# Shaping a minibinder against a DUF4279 protein

The surface this binder covers has two parts: beta strands bearing aromatic, aliphatic and charged side chains, and a long neighbouring loop rich in arginine and lysine. It belongs to a DUF4279 domain-containing protein from Burkholderiaceae.

Target sequence: MHPDSPAPSENILAYATFIISSEDVHPDTWTAFFGVFPSRTITRGKPYLLPSGRLGSRPGKLNLWALESKPAVHSDRLEPHLRYLIDRLSLPRDDLRERVERAGARMRFFCYWDNETGNRVPYVSEATRKLIESIGGVLEIDEYR

The starting design is a helical minibinder of 84 residues: MTPEELDRRARRFARSPSHNPRDLDLSQYSRDELQEMAARLFARMDAAPDPEYVRMAADDFRDEAEARGGSRADVDFLQFQYKR

This is the structural model for those sequences.
């Protein structure tokens, strides 16, 4: 019998979310394009669920399609989280940049980075950075101390 | 309070953090309003003259909402609607 595994880390130190948002393009467009179900969506003007399972208190302000690395990746470094998203979405994809631009949409790789100690470096490989730039995405690293 | 008023307060706070103690009184907000304020402040902090101060305020709103049983993850998700 395997004894209890160490308790899962309650201090999640890194994760990433791929986000496409727009005023006019329904999130199902991206589900169809990627062939991947999102972690969360918002449809502009409609009720939506928050991560807690509660309804948002106001209708969605814009359309949003999000894929989160957090349930699938257990790393305190950003690169594995970003690689998961890249692999899951089969990036780079022909036509993605053009479709996002045509939709007037914004494409972001939003990274959570906990640096309570002040000495953690949010390394992202040059290859990953170049891939994100090549498809017109914006890499955002939000550092928390 | 209305979404427009929440927007106005968040913009004012982010541009010039309030010295008015009433603006800092979190008891005037419902749990949902605390979450909406936090989300707006997080979304505005990079463009603010004092981003760290705005982040600290946003944390205060989020922490108070959490103390009242709100989910931190809800605030993190809400901010994506306001973030550029």
């Amino acid at each position: 019998m395997h004894p209890d595994s160490p308790a899962p880390s309650e201090n999640i130190l890194a994760y990433a979310t791929f986000i496409i948002s727009s005023e006019d393009v329904h999130p199902d467009t991206w589900t169809a394009f990627f062939g991947v179900f999102p972690s969360r969506t918002i449809t502009r003007g409609k009720p939506y669920l928050l991560p807690s399972g509660r309804l948002g208190s106001r209708p969605g302000k814009l359309n949003l399609w999000a894929l989160e690395s957090k349930p699938a990746v257990h790393s305190d470094r950003l690169e594995p989280h970003l690689r998961y998203l890249i692999d899951r979405l089969s990036l780079p994809r022909d036509d993605l940049r053009e479709r996002v631009e045509r939709a007037g949409a914004r494409m972001r790789f939003f990274c959570y980075w906990d640096n309570e100690t002040g000495n953690r470096v949010p390394y992202v490989s040059e290859a990953t950075r170049k891939l994100i730039e090549s498809i017109g995405g914006v890499l955002e690293i939000d550092e928390y101390r | 309070m209305t979404p427009e008023e929440l927007d106005r307060r968040a913009r004012r706070f982010a541009r010039s953090p309030s010295h008015n103690p009433r603006d800092l009184d979190l008891s005037q907000y419902s749990r949902d309003e605390l979450q909406e304020m936090a989300a707006r402040l997080f979304a505005r902090m990079d463009a603010a003259p004092d981003p760290e101060y705005v982040r600290m305020a946003a944390d205060d709103f989020r922490d108070e909402a959490e103390a009242r049983g709100g989910s931190r993850a809800d605030v993190d998700f809400l901010q994506f609607q306001y973030k550029r």

The binder's fourth helix lies across both parts, meeting target I19, I42, L64 and F110 on the strands and target Y48, L50, P51 and S52 in the loop. Each mutant is built on the best design so far, called the reference, and compared with it. All structures and outcomes here are computed, and none is measured in the lab.

1. Y82->E replaces a tyrosine in the binder's tail that rests against target K61. Against the reference, predicted binding is far worse. The mutant has no reliable placement on the target. Glutamate could in principle pair with lysine, but charge is apparently no substitute for the ring.

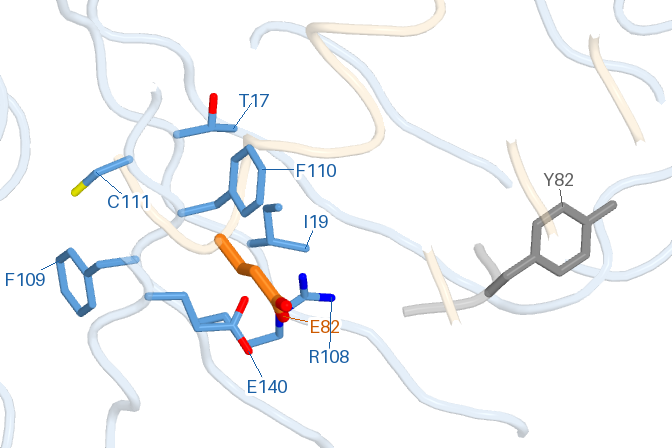
Y82->E near target I19, R108 and F110, with the old side chain in gray, the new one in orange and target residues in blue. In every panel, a dashed line is a polar contact in that particular model; a bond that most other predictions lack is treated as absent in the text.

2. F77->R changes a fourth-helix phenylalanine nestled among target R40, I42, Y48, P51 and L64. The prediction is that this mutant will lose affinity. No trustworthy bound structure emerges, probably because a largely greasy pocket bordered by an arginine is a poor home for positive charge.

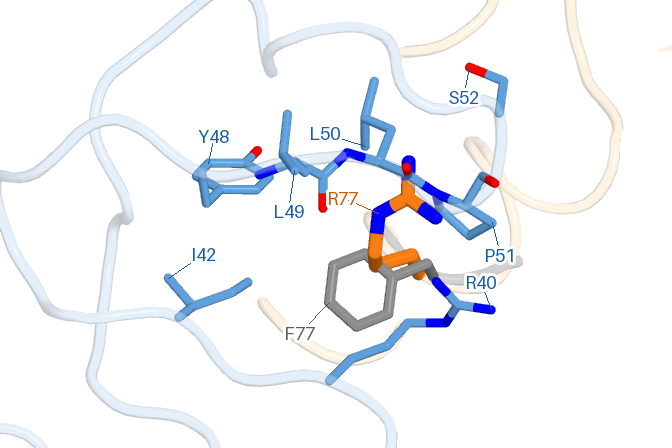
F77->R among target R40, I42, Y48 and P51.

3. Consider Q81->G, at a fourth-helix glutamine that touches target I42 and hydrogen bonds to target Y48 and the K61 backbone. It worsens modelled binding, and the binder's position becomes uncertain. Glycine has no side chain to make those bonds and may also loosen the helix.

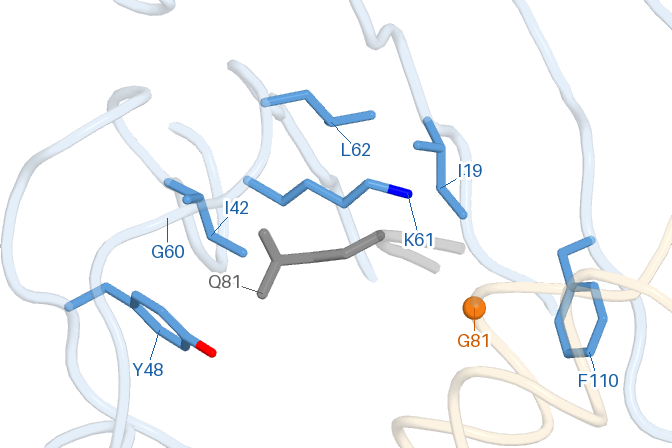
Q81->G beside target I42, Y48 and K61.

4. T2->S and R84->Q come together, at opposite ends of the binder. T2 has no consistent partner, while R84 sits near the similarly charged target R106. The computed verdict is better, and both changes enter the reference. S2 stays free of lasting contact, and Q84 forms a backbone hydrogen bond with target R106. Relief of repulsion is plausible, though this mutant alone cannot separate the changes.

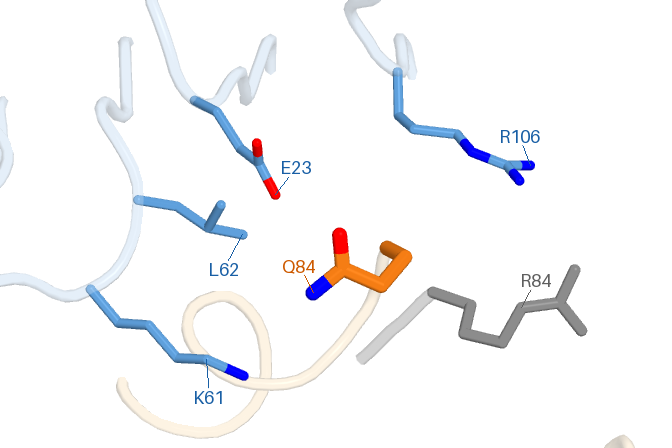
R84->Q beside target L62 and R106.

5. R72->V shortens a fourth-helix arginine that lies against target Y144. This mutant is expected to lose affinity. The binder docks differently, with V72 only grazing target R58, which suggests that arginine's reach helps set the orientation.

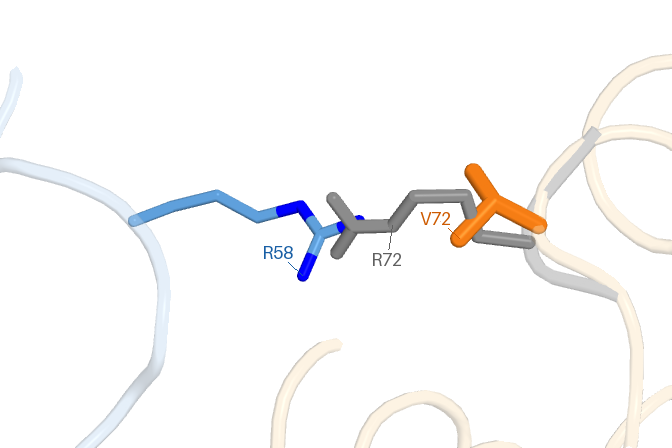
R72->V shown with target R58.

6. Take P3->I, at a first-helix proline that leans on target R58. It leaves predicted binding about the same, so the reference keeps proline. Isoleucine meets the same arginine, and one nonpolar contact seems as good as another.

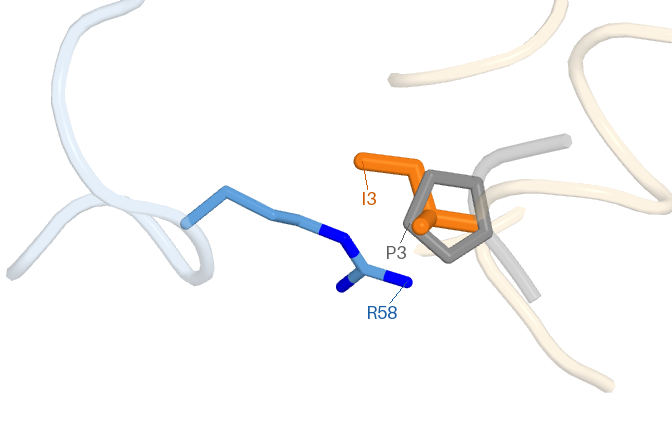
P3->I next to target R58.

7. R55->H alters a third-helix arginine that forms a salt bridge with target D142 and a hydrogen bond to the target E143 backbone. Relative to the reference, modelled binding is much worse. No dependable docking is found. Histidine, shorter and mostly neutral, probably cannot maintain those links.

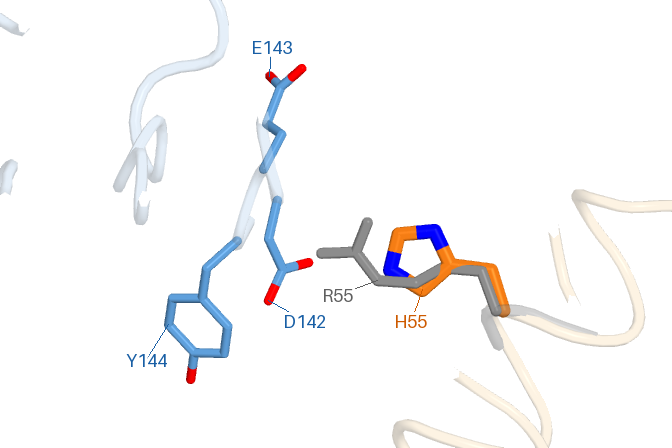
R55->H near target D142, E143 and Y144.

8. D74->S trims a fourth-helix aspartate that touches target L50, hydrogen bonds to the side chain and backbone of target S52, and pairs with target R54. The mutant is predicted to lose a great deal of affinity. Its bound arrangement is unresolved. Serine likely cannot replace a carboxylate that holds the loop at several points.

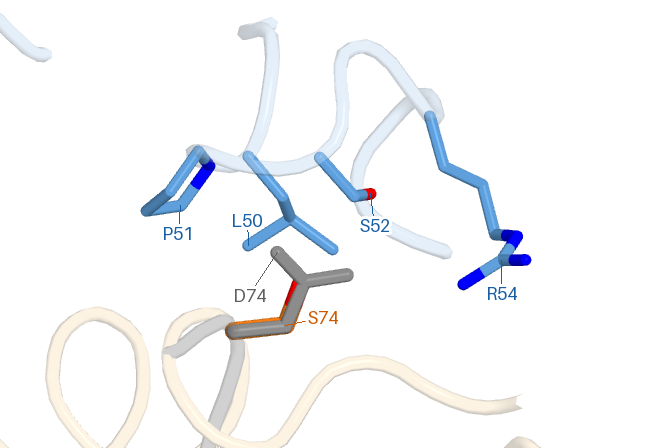
D74->S beside target L50, S52 and R54.

9. Consider Q81->I, where the reference's glutamine touches target I42 and bonds to the backbone of target K61 and L62. It sharply worsens computed binding. Isoleucine still meets I42, but the binder shifts: its F77 leaves target L64, and its Q84 trades target R106 for R108. Packing alone appears insufficient where the target backbone offers hydrogen bonds.

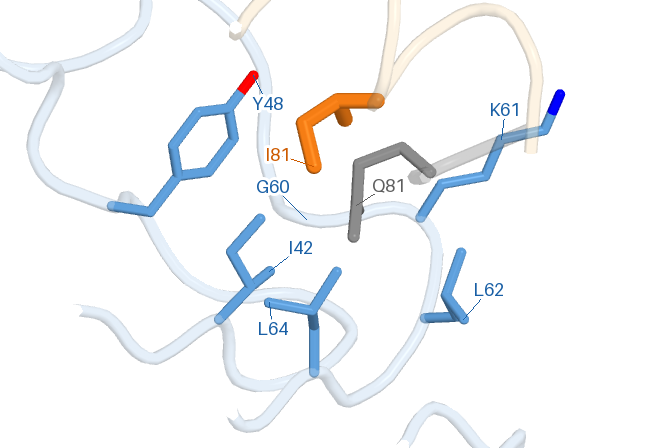
Q81->I among target I42, K61 and L62.

10. Y82->A strips away the binder ring that lies against target K61. Predicted binding falls far below that of the reference, with no convincing placement. Since alanine adds no charge, the missing ring probably explains the glutamate result too.

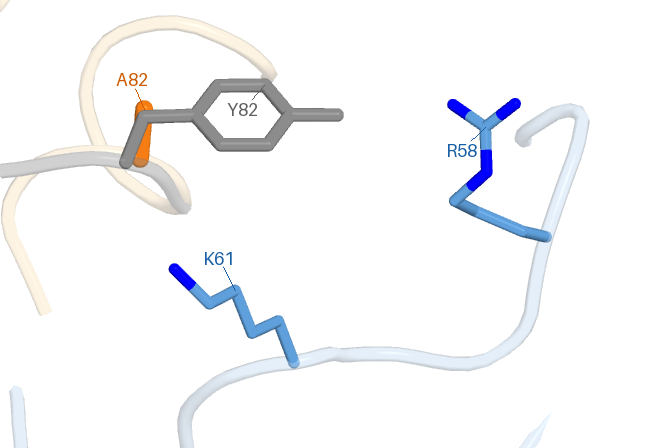
Y82->A near target R58 and K61.

11. Q81->H puts a polar ring in place of the binder amide that meets target I42 and the K61 and L62 backbone. Affinity is expected to drop steeply. The binder's position is unclear. With glycine and isoleucine also falling short, the site seems to need glutamine's particular length and bonding geometry.

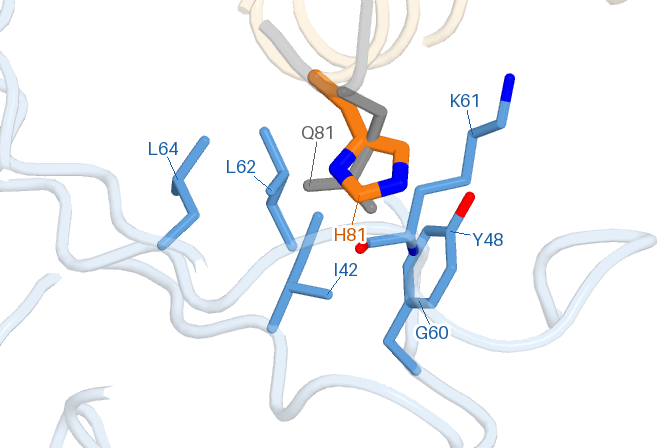
Q81->H beside target I42, K61 and L62.

12. Take S71->D, in the loop before the binder's fourth helix, where serine just brushes target S52 and R54. It improves predicted binding and joins the reference. D71 settles against target S52. Elsewhere, binder E36 pairs with target R54, binder D63 bonds to target Y144 and binder R72 meets target Y112, while binder Q84 loses its bond to target R106. Negative charge may help seat the binder beside this basic loop.

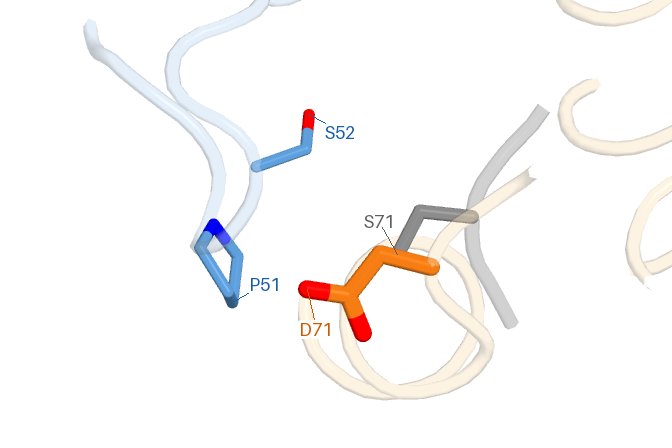
S71->D next to target P51 and S52.

13. P3->D replaces the binder proline, which now only skims target S57 and R58. Against the reference, computed binding is better, and the change is kept. D3 forms salt bridges with target R58 and K61. The binder shifts, gaining a backbone hydrogen bond between its M1 and target R58 but losing salt bridges from its D7 and E36. Because isoleucine makes little difference here, charge is the likely benefit.

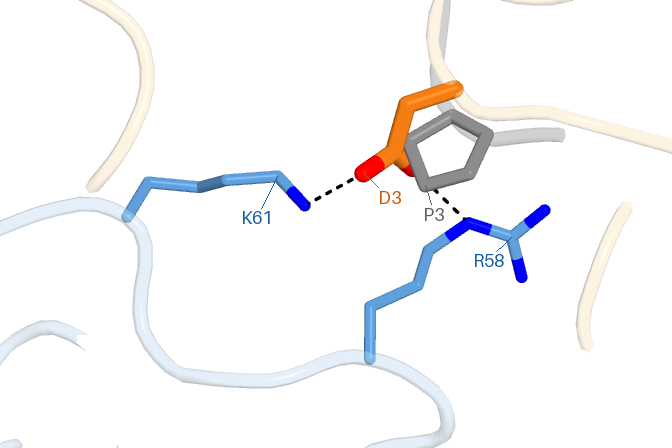
P3->D with target R58 and K61.

14. R31->L removes a second-helix positive charge close to target R54. The prediction is that this mutant will roughly match the reference's affinity, and it is not adopted. Leucine rests against R54. The contacts do not explain why removing an apparent repulsion brings no gain.

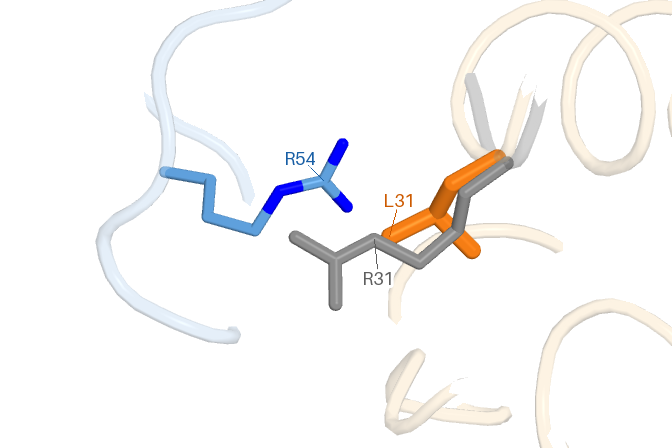
R31->L beside target R54.

15. Consider S2->T, which restores the binder's original threonine where serine lightly touches target R58. It leaves modelled binding essentially alone, so serine stays. Threonine makes the same faint contact. This indifference points to R84->Q as the useful half of mutant 4.

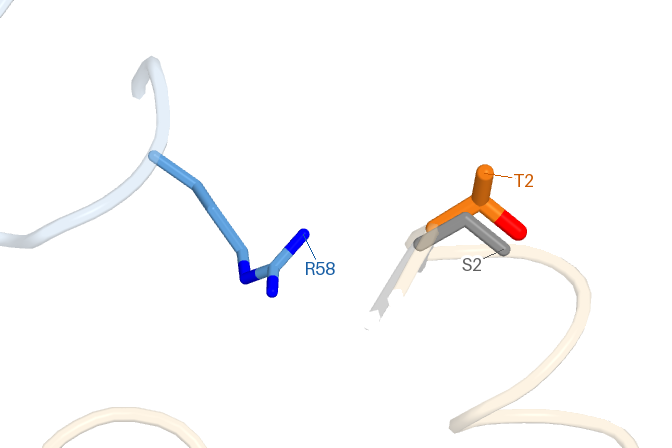
S2->T near target R58.

16. L6->Q changes a first-helix leucine in marginal contact with target R58. Predicted binding comes out far worse than the reference's. Q6 has no lasting partner, and binder M1, D32 and E36 lose contacts with target S57 or R58. Binder R72 and D76 gain packing on the strands, though D76 also nears the acidic target D142. Leucine may support the binder's own fold, an indirect role that these contacts cannot confirm.

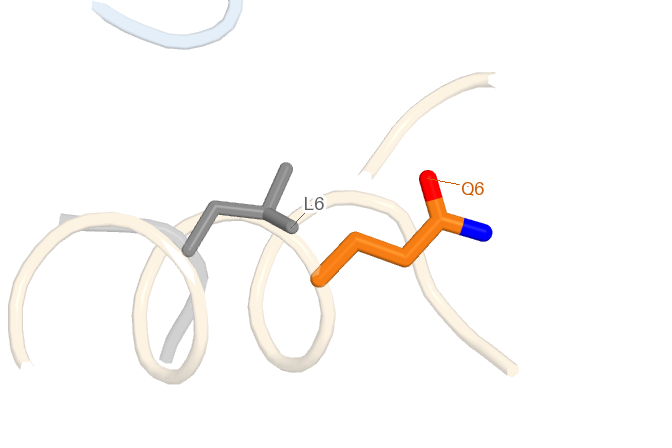
L6->Q on the binder, with no target residue close enough to draw.

17. Y82->V puts a small branched hydrophobe in place of the binder ring on target K61. This mutant is expected to lose much of its affinity. Valine scarcely reaches target R58 and K61, and the binder shifts, losing the bond from its M1 to target R58. Together with glutamate and alanine, this suggests that tyrosine's broad ring matters.

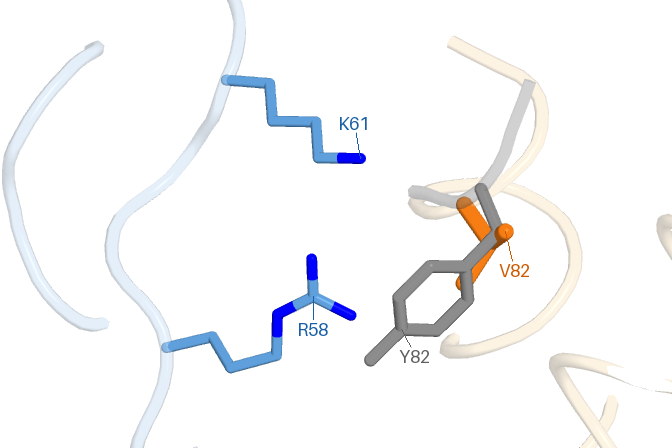
Y82->V near target R58 and K61.

The best design overall is mutant 13, which carries T2->S, P3->D, S71->D and R84->Q. Its predicted binding is far better than that of the start, and its interface is modelled with confidence.

Final sequence: MSDEELDRRARRFARSPSHNPRDLDLSQYSRDELQEMAARLFARMDAAPDPEYVRMAADDFRDEAEARGGDRADVDFLQFQYKQ

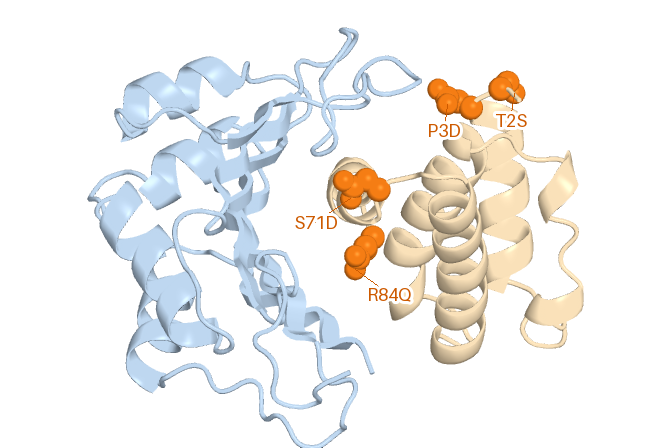
The final complex, with the target in pale blue, the binder in pale orange and side chains that differ from the start as orange spheres.

So what does this target want? The predictions favor an interface carried by the binder's fourth helix and tail: an aromatic F77 in the pocket around target I42 and Y48, aspartate at 74 holding target S52, glutamine at 81 bonding to the loop backbone, and tyrosine at 82 against target K61. Binder L78 and F80 add nonpolar packing, though neither is varied here. Arginines at binder positions 55 and 72 and leucine at 6 also outperform the replacements tried, despite making no firm target contact in the final model.

Around that core, the predictions favor aspartates at binder positions 3 and 71, facing the basic loop, and probably a neutral residue at 84. They disfavor positive charge in the F77 pocket, smaller side chains at 74 or 82, and swapping Q81 for something merely greasy or merely polar.